Adenosylcobinamide kinase is an enzyme of cobalamin biosynthesis, and the target here comes from Coriobacteriia. The site of interest is a surface formed mostly by loops and helices.

Target sequence, possibly a single domain of the enzyme: MILIVGGIASGKRTFAAELGYPARDMADAVIDDRPALRNAQELVRHAEVEDVFPQLMEKDLVIAEEVGSGVVPATHEDRAWRDRAGHLSIRLAEHADTVVRMVCGIPVVLKGDPWVR

Starting design, a helical minibinder of 93 residues: SSKLLKAYEELKKEIETSKKLKYFFKNIKDYKREQLLPRIYRIASRYFGEYLSNKTLDKMADFVLKVLEENEDSDDPKEVFLKAIKKFIEELN

Predicted structure:
């Protein structure tokens, strides 16, 4: 599994398409038969990390936003969501074969090799 | 070798049971060439990467893509794909 992380408009989907996962292959925050999934952080708004993690690890490619960077949570629910999203991203990064962080459209490889697997 | 043929048989079984592989072949005519090549390489690497170099995997992916393009009118692209892989393996020796 390839994990791509980064902030809003950092180039995550463009890079996924370069890796062979165009928009049509990418589900938006829903677990279905598509080989790629984006907005993984949204899956844990109302679900536990343990409930979605095994299914996400079966994907070819998962995209997650970096949640709450420099922003104070407005509610208890927002804080709980941000904590679950962080936990999910840590677990995905720990178990993924490849981890890439997008910074201003530039892929920074943190783990593995996105072109090999 | 027997290891490559075992890996081939694993791919052949999973092409009919894996949701990801079934999705790929169902939609294969909708991909551009530059999208197909990386996906073919990842499939080849998954099943044969333990036994083949990255350079040989590149050649396998290029060969499979060429055979798929030559047979784009086939009603069974999974079978075209499997035959191309098997032919490539047989020609390594």
């Amino acid at each position: 599994m390839i994990l791509i992380v980064g902030g809003i408009a950092s180039g995550k989907r463009t890079f996924a398409a370069e890796l062979g996962y165009p928009a049509r292959d990418m589900a938006d925050a829903v677990i279905d038969d598509r080989p790629a999934l984006r907005n993984a952080q949204e899956l844990v708004r109302h679900a536990e990390v343990e409930d979605v993690f095994p299914q996400l690890m079966e994907k070819d490619l998962v995209i997650a936003e970096e949640v709450g960077s420099g922003v104070v949570p407005a509610t208890h629910e927002d804080r709980a969501w941000r904590d679950r999203a962080g936990h999910l991203s840590i677990r995905l990064a720990e178990h993924a074969d490849t981890v890439v962080r997008m910074v201003c459209g530039i892929p920074v490889v943190l783990k593995g090799d996105p072109w090999v697997r | 070798s027997s290891k490559l043929l075992k890996a081939y048989e694993e791919l052949k079984k999973e092409i009919e049971t894996s949701k990801k592989l079934k999705y790929f072949f169902k939609n294969i005519k909708d991909y551009k060439r530059e999208q197909l090549l990386p996906r073919i390489y990842r499939i080849a690497s998954r099943y044969f990467g333990e036994y083949l170099s990255n350079k040989t995997l590149d050649k396998m992916a290029d060969f499979v893509l060429k055979v798929l393009e030559e047979n784009e009118d086939s009603d069974d692209p999974k079978e075209v794909f499997l035959k191309a892989i098997k032919k490539f393996i047989e020609e390594l020796n």

The site takes in target residues Leu19 to Asp25, Asp33 to Pro35 and Glu58 to Asp60, along with the C-terminal tail around Trp115. All structures and outcomes described here are computed, not measured in a laboratory. Each variant is made from, and compared with, the best design so far, called the working design.

Should P38M be made in the starting design, recognition of the target is predicted to improve. With proline at this position in helix 3, the binder has no reliable placement on the target. With methionine it does, and the new side chain lies against target Leu19, Gly20 and Trp115. The gain may reflect both nonpolar packing and the removal of a proline from a helix. This variant becomes the working design.

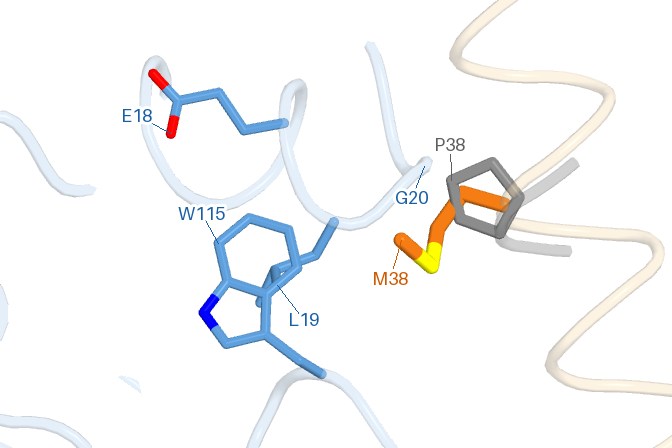
P38M beside target Leu19, Gly20 and Trp115, with the old side chain in gray, the new one in orange and target residues in blue. These views use one predicted model apiece and draw its polar contacts as dashes; only those that persist from model to model count as bonds in the text.

For K20R, the model indicates impaired binding. Binder Lys20, in helix 2, rests against target Pro35 and Asp60, forms a salt bridge with Asp60 and hydrogen-bonds to the backbone of Glu58. Arginine makes the same contacts, so they do not explain the loss. Lysine stays.

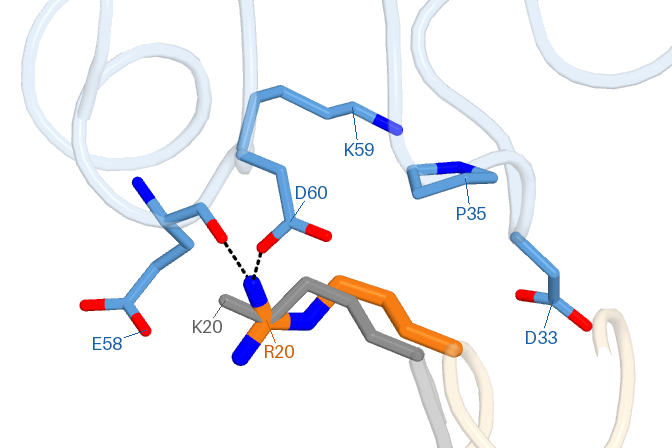
K20R near target Pro35, Glu58 and Asp60.

According to the prediction, Y23E, Y31A and R39E together make the binder far worse at holding the target. In the working design, Tyr23 of helix 2 hydrogen-bonds to the target's Arg24 backbone, the loop residue Tyr31 hydrogen-bonds to target Asp25, and Arg39 of helix 3 forms a salt bridge with that same aspartate. The variant has no dependable binding mode, plausibly because it strips away aromatic packing and brings negative charges toward Asp25.

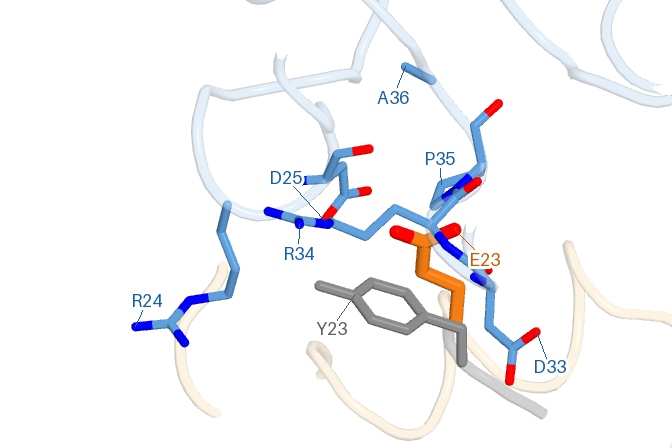
Y23E, overlaid on the earlier design's pose, with target Arg24, Asp25, Arg34 and Pro35.

Should Y23F, D30Y, Q35L and R39A be combined, recognition is expected to deteriorate sharply. The binder gives up the Tyr23 hydroxyl, the salt bridge from its Asp30 to target Arg24 and the bridge from its Arg39 to target Asp25. Its Gln35, which lies on target Pro22, is also replaced. No clear placement survives, and the blame cannot be divided among the mutations.

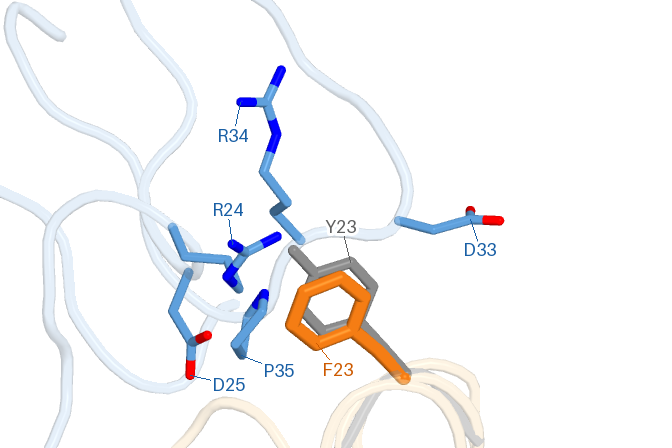
Y23F, overlaid on the earlier design's pose, with target Arg24, Asp25 and Pro35.

For R39M with Y41E, modelled binding is severely impaired, and the binder's position becomes uncertain. Methionine keeps much of the length of binder Arg39, but cannot replace its salt bridge to target Asp25 or its hydrogen bond to the Gly20 backbone. Glutamate puts a charge where binder Tyr41 meets the nonpolar target Val116. Either change could be costly.

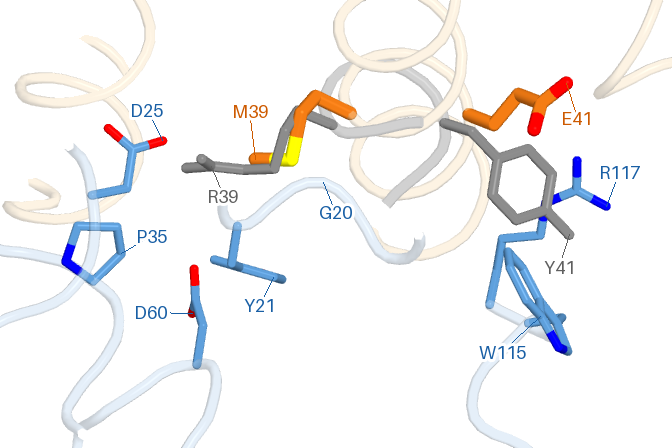
R39M and Y41E with target Gly20, Tyr21, Asp25 and Trp115.

D30K, R39V and R42K are predicted to leave the binder far worse at holding the target, with no well-defined complex. Binder Arg42, in helix 3, ordinarily lies on target Leu19 and Tyr21 and hydrogen-bonds to the backbones of Leu19, Pro114 and Arg117, a network that lysine may be unable to span. The other mutations remove the binder's charge partners for target Arg24 and Asp25.

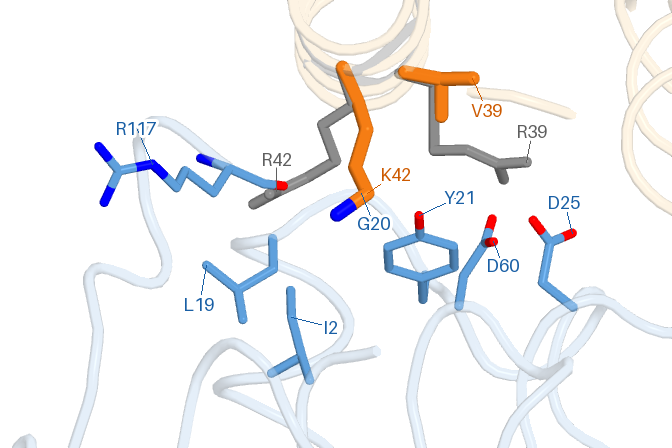
R42K and R39V, overlaid on the earlier design's pose, with target Leu19, Gly20, Tyr21 and Asp25.

Should Y23W and I89V be made, predicted recognition improves. Like the tyrosine, binder Trp23 covers target Arg34 and Pro35, but it also reaches Asp33 and hydrogen-bonds to Asp25 instead of the Arg24 backbone. Binder position 89, in helix 5, makes no lasting target contact. The larger ring with its NH donor is thus the likelier cause, though it is not tested alone. Both mutations are carried forward.

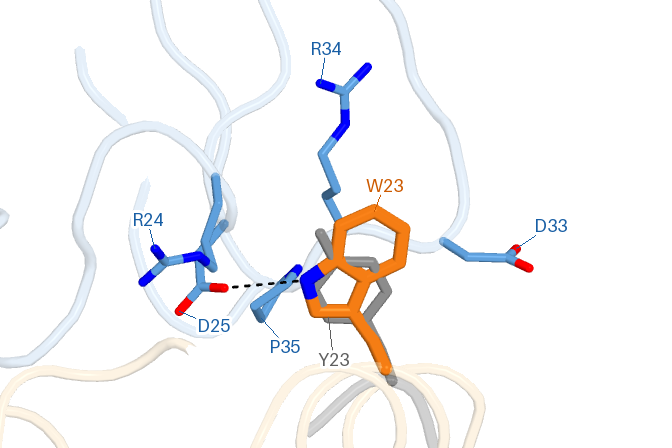
Y23W among target Arg24, Asp25, Asp33, Arg34 and Pro35.

For N27W, D30E, I85V and E91S, the model indicates improved binding. Binder positions 27 and 30, in helix 2, touch target Arg24 before and after, and binder Trp23 now joins them. Tryptophan offers a broad face to an arginine, so a closer enclosure of Arg24 is a reasonable inference. The helix 5 mutations at 85 and 91 lie off the interface, but an indirect contribution cannot be excluded. All four enter the working design.

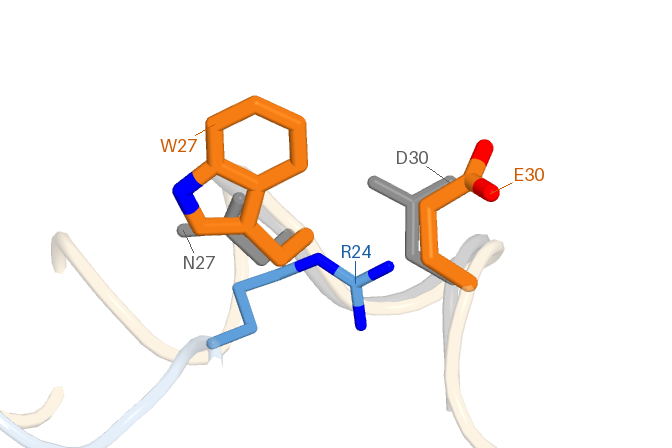
D30E and N27W beside target Arg24.

According to the prediction, K19P, E30D and Q35A make the binder far worse at holding the target. Binder Pro19 still touches target Asp33 but lacks the lysine's salt bridge, and it may disturb helix 2. Binder Ala35 loses target Pro22 and only grazes Ala17 and Gly20. A salt bridge from the restored Asp30 to target Arg24 evidently does not compensate.

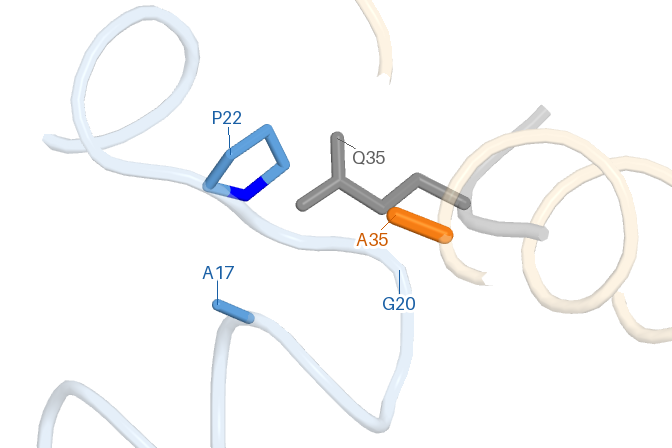
Q35A with target Ala17, Gly20 and Pro22.

Should N54K and D62S be made, recognition is expected to continue essentially unaltered. In binder helix 4, Asn54 hydrogen-bonds to target Arg117, whereas the lysine merely brushes target Val116. Binder position 62 has no persistent contact either way. The hydrogen bond appears dispensable, but the variant offers no advantage and is set aside.

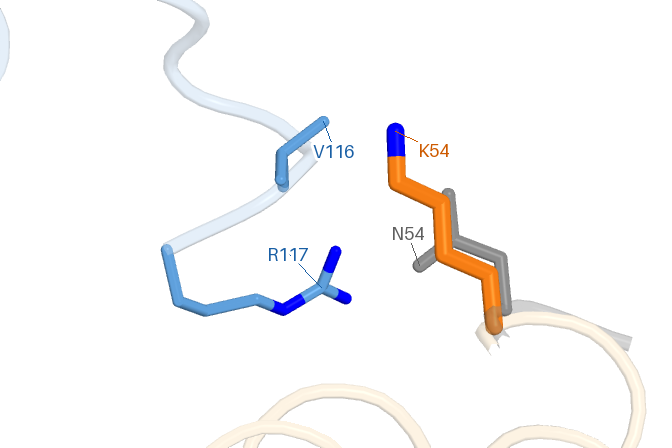
N54K near target Val116 and Arg117.

For K20R, now in the tryptophan-bearing working design, modelled binding is again impaired. Arginine keeps the salt bridge to target Asp60 and the hydrogen bond to the Glu58 backbone, but here it loses contact with Pro35. Since the earlier K20R variant keeps that contact and also suffers, this cannot be the whole explanation. Positive charge alone seems insufficient.

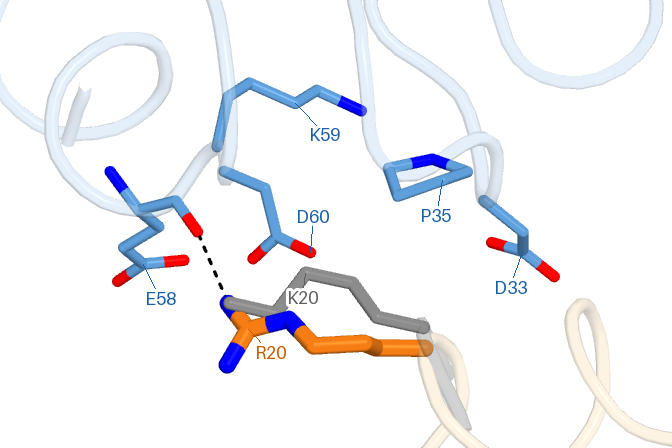
K20R with target Pro35, Glu58, Lys59 and Asp60.

E30R, R39K and N54M are predicted to make the binder far worse at holding the target, leaving it without a settled position. E30R places a positive charge beside target Arg24, and N54M removes the hydrogen bond to target Arg117. R39K preserves charge, but lysine may not engage target Gly20 and Asp25 together as a broad guanidinium group does.

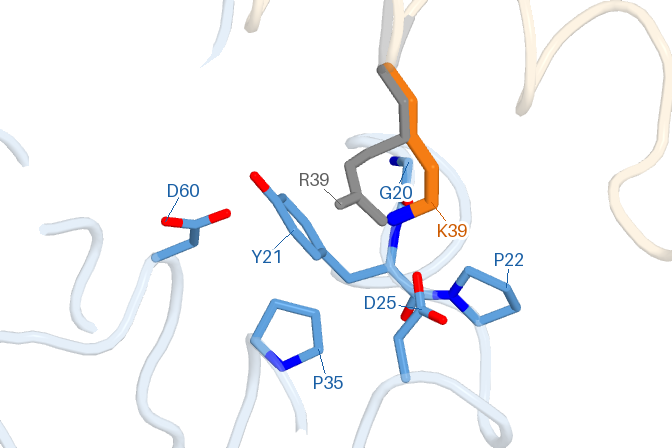
R39K, overlaid on the earlier design's pose, with target Gly20, Tyr21 and Asp25.

Should Y41L, N54K and E72P be made, recognition is predicted to improve. Binder Leu41 takes over the tyrosine's contact with target Val116, an aliphatic pairing that may fit well. Binder Lys54 again trades the bond to target Arg117 for a glancing touch on Val116, while Pro72 sits in a binder loop with no regular target contact. Binder Trp23 also loses target Asp33. These contacts do not clearly account for the gain, but all three mutations join the working design.

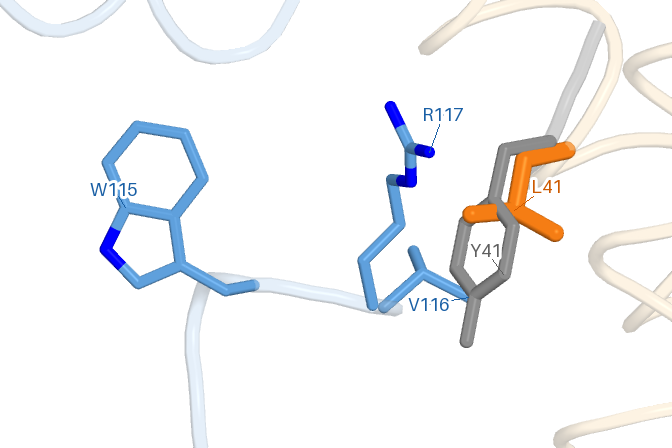
Y41L beside target Trp115, Val116 and Arg117.

For K20F, M38K, R42F and K54D, the model indicates severely impaired binding and no trustworthy placement. The phenylalanines cannot reproduce the salt bridge to target Asp60 or the hydrogen bonds to the backbones of target Leu19 and Pro114. M38K also brings a charge to the nonpolar patch at target Leu19 and Trp115. These changes probably outweigh the peripheral K54D.

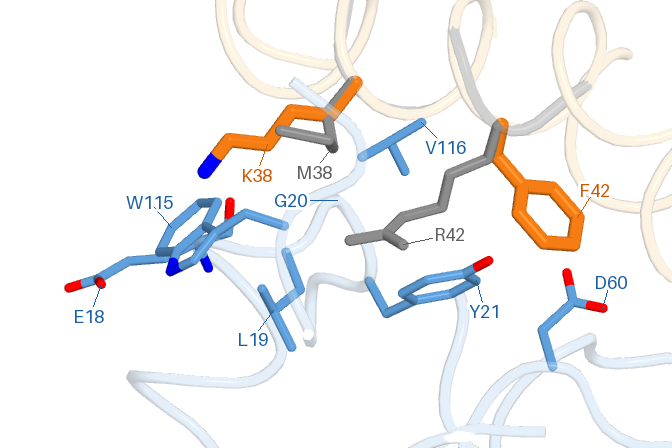
R42F and M38K, overlaid on the earlier design's pose, with target Leu19, Gly20, Tyr21 and Trp115.

According to the prediction, R39N with L41I makes the binder far worse at holding the target, and the complex is no longer well defined. Asparagine is short and neutral, so it cannot supply the salt bridge to target Asp25. Isoleucine remains nonpolar opposite target Val116 and looks the milder change, although its β-branching may suit helix 3 less well.

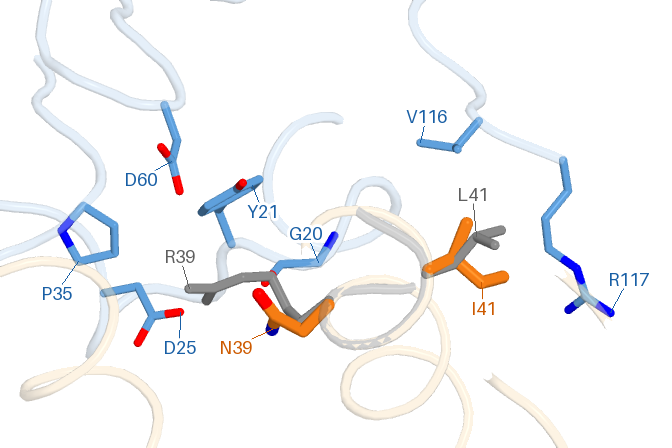
R39N and L41I, overlaid on the earlier design's pose, with target Gly20, Tyr21, Asp25 and Val116.

Should L37M be made, predicted recognition continues much as before. Although position 37 lies in binder helix 3, neither side chain consistently reaches the target. Binder Trp23 regains its contact with target Asp33 without evident benefit, and leucine is retained.

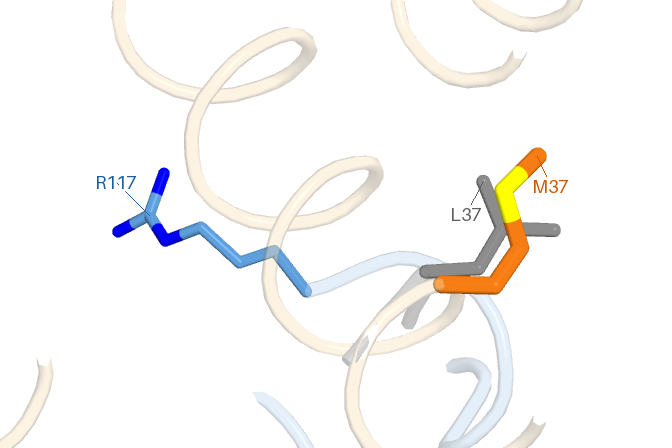
L37M shown with target Arg117.

For K20N, L41V, R42L and K54F, computed binding is greatly impaired. Binder Asn20 hydrogen-bonds to target Asp60 but lacks the salt bridge and the bond to Glu58. Binder Leu42 keeps only the contact with target Tyr21, and binder Val41 leaves target Val116 and just skims Trp115. The binder's Trp23 and Met38 also lose target Arg24 and Gly20, respectively. New packing of binder Phe54 on Val116 apparently cannot offset these losses.

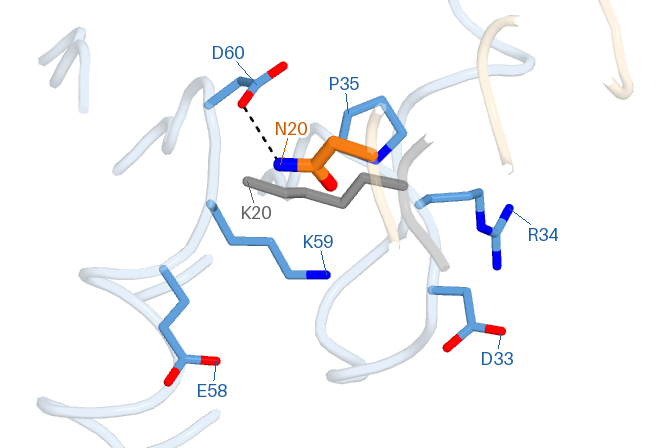
K20N near target Pro35, Glu58 and Asp60.

Y31W is predicted to make the binder far worse at holding the target. Binder Tyr31 lies against target Pro22 and Asp25 and hydrogen-bonds to the aspartate, whereas with tryptophan no reliable binding mode emerges. As the only mutation, it bears the whole loss. The bulkier indole probably cannot fit the same space while presenting its donor to Asp25, and tyrosine stays.

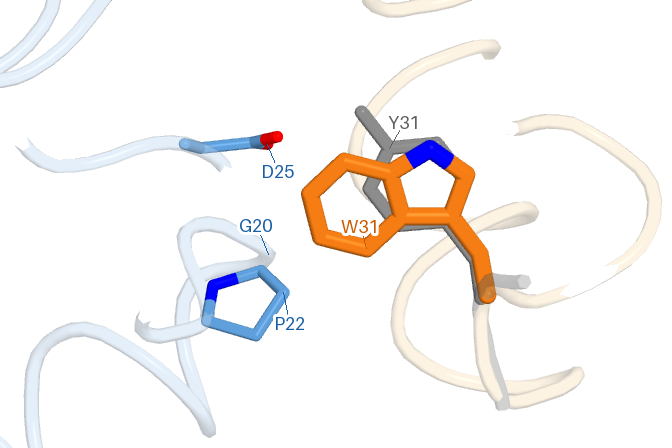
Y31W, overlaid on the earlier design's pose, with target Gly20, Pro22 and Asp25.

The best design overall is the one completed by Y41L, N54K and E72P, which also carries P38M, Y23W, I89V, N27W, D30E, I85V and E91S. It is predicted to bind far better than the starting design, through a well-defined interface.

Final sequence: SSKLLKAYEELKKEIETSKKLKWFFKWIKEYKREQLLMRILRIASRYFGEYLSKKTLDKMADFVLKVLEENPDSDDPKEVFLKAVKKFVESLN

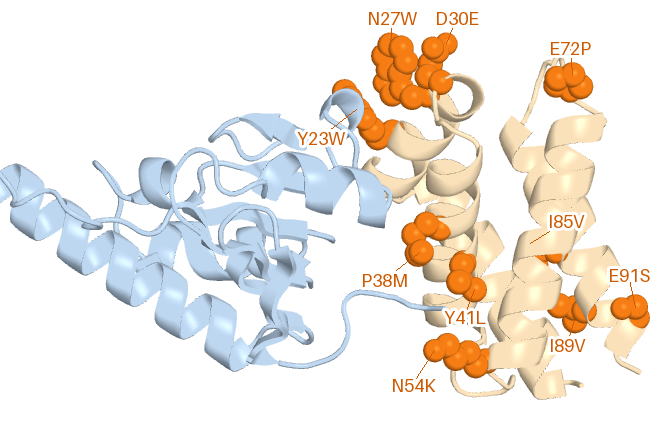
The final complex, with the target in pale blue, the binder in pale orange and side chains that differ from the start as orange spheres.

The predictions favor a binder that meets this target with helices 2 and 3 and the loop between them. On helix 2, Lys19 and Lys20 pair with target Asp33 and Asp60, while Trp23, Trp27 and Glu30 gather around target Arg24. Binder Trp23 and Tyr31 combine aromatic packing with hydrogen bonds to target Asp25, and binder Tyr31 and Gln35 cover target Pro22. On helix 3, nonpolar Met38 and Leu41 suit target Leu19, Trp115 and Val116. Binder Arg39 links target Asp25 with the Gly20 backbone, and binder Arg42 bonds to the target backbone at Leu19 and Pro114.

The clearest things to avoid in the binder, each shown by a single mutation, are proline at 38, arginine at 20 and tryptophan at 31. Every variant that replaces Arg39 or Arg42 also fares far worse, though always alongside other mutations. The predictions therefore favor keeping both arginines, keeping charges away from the target's nonpolar patch, and treating even conservative replacements with caution where a side chain both packs and hydrogen-bonds.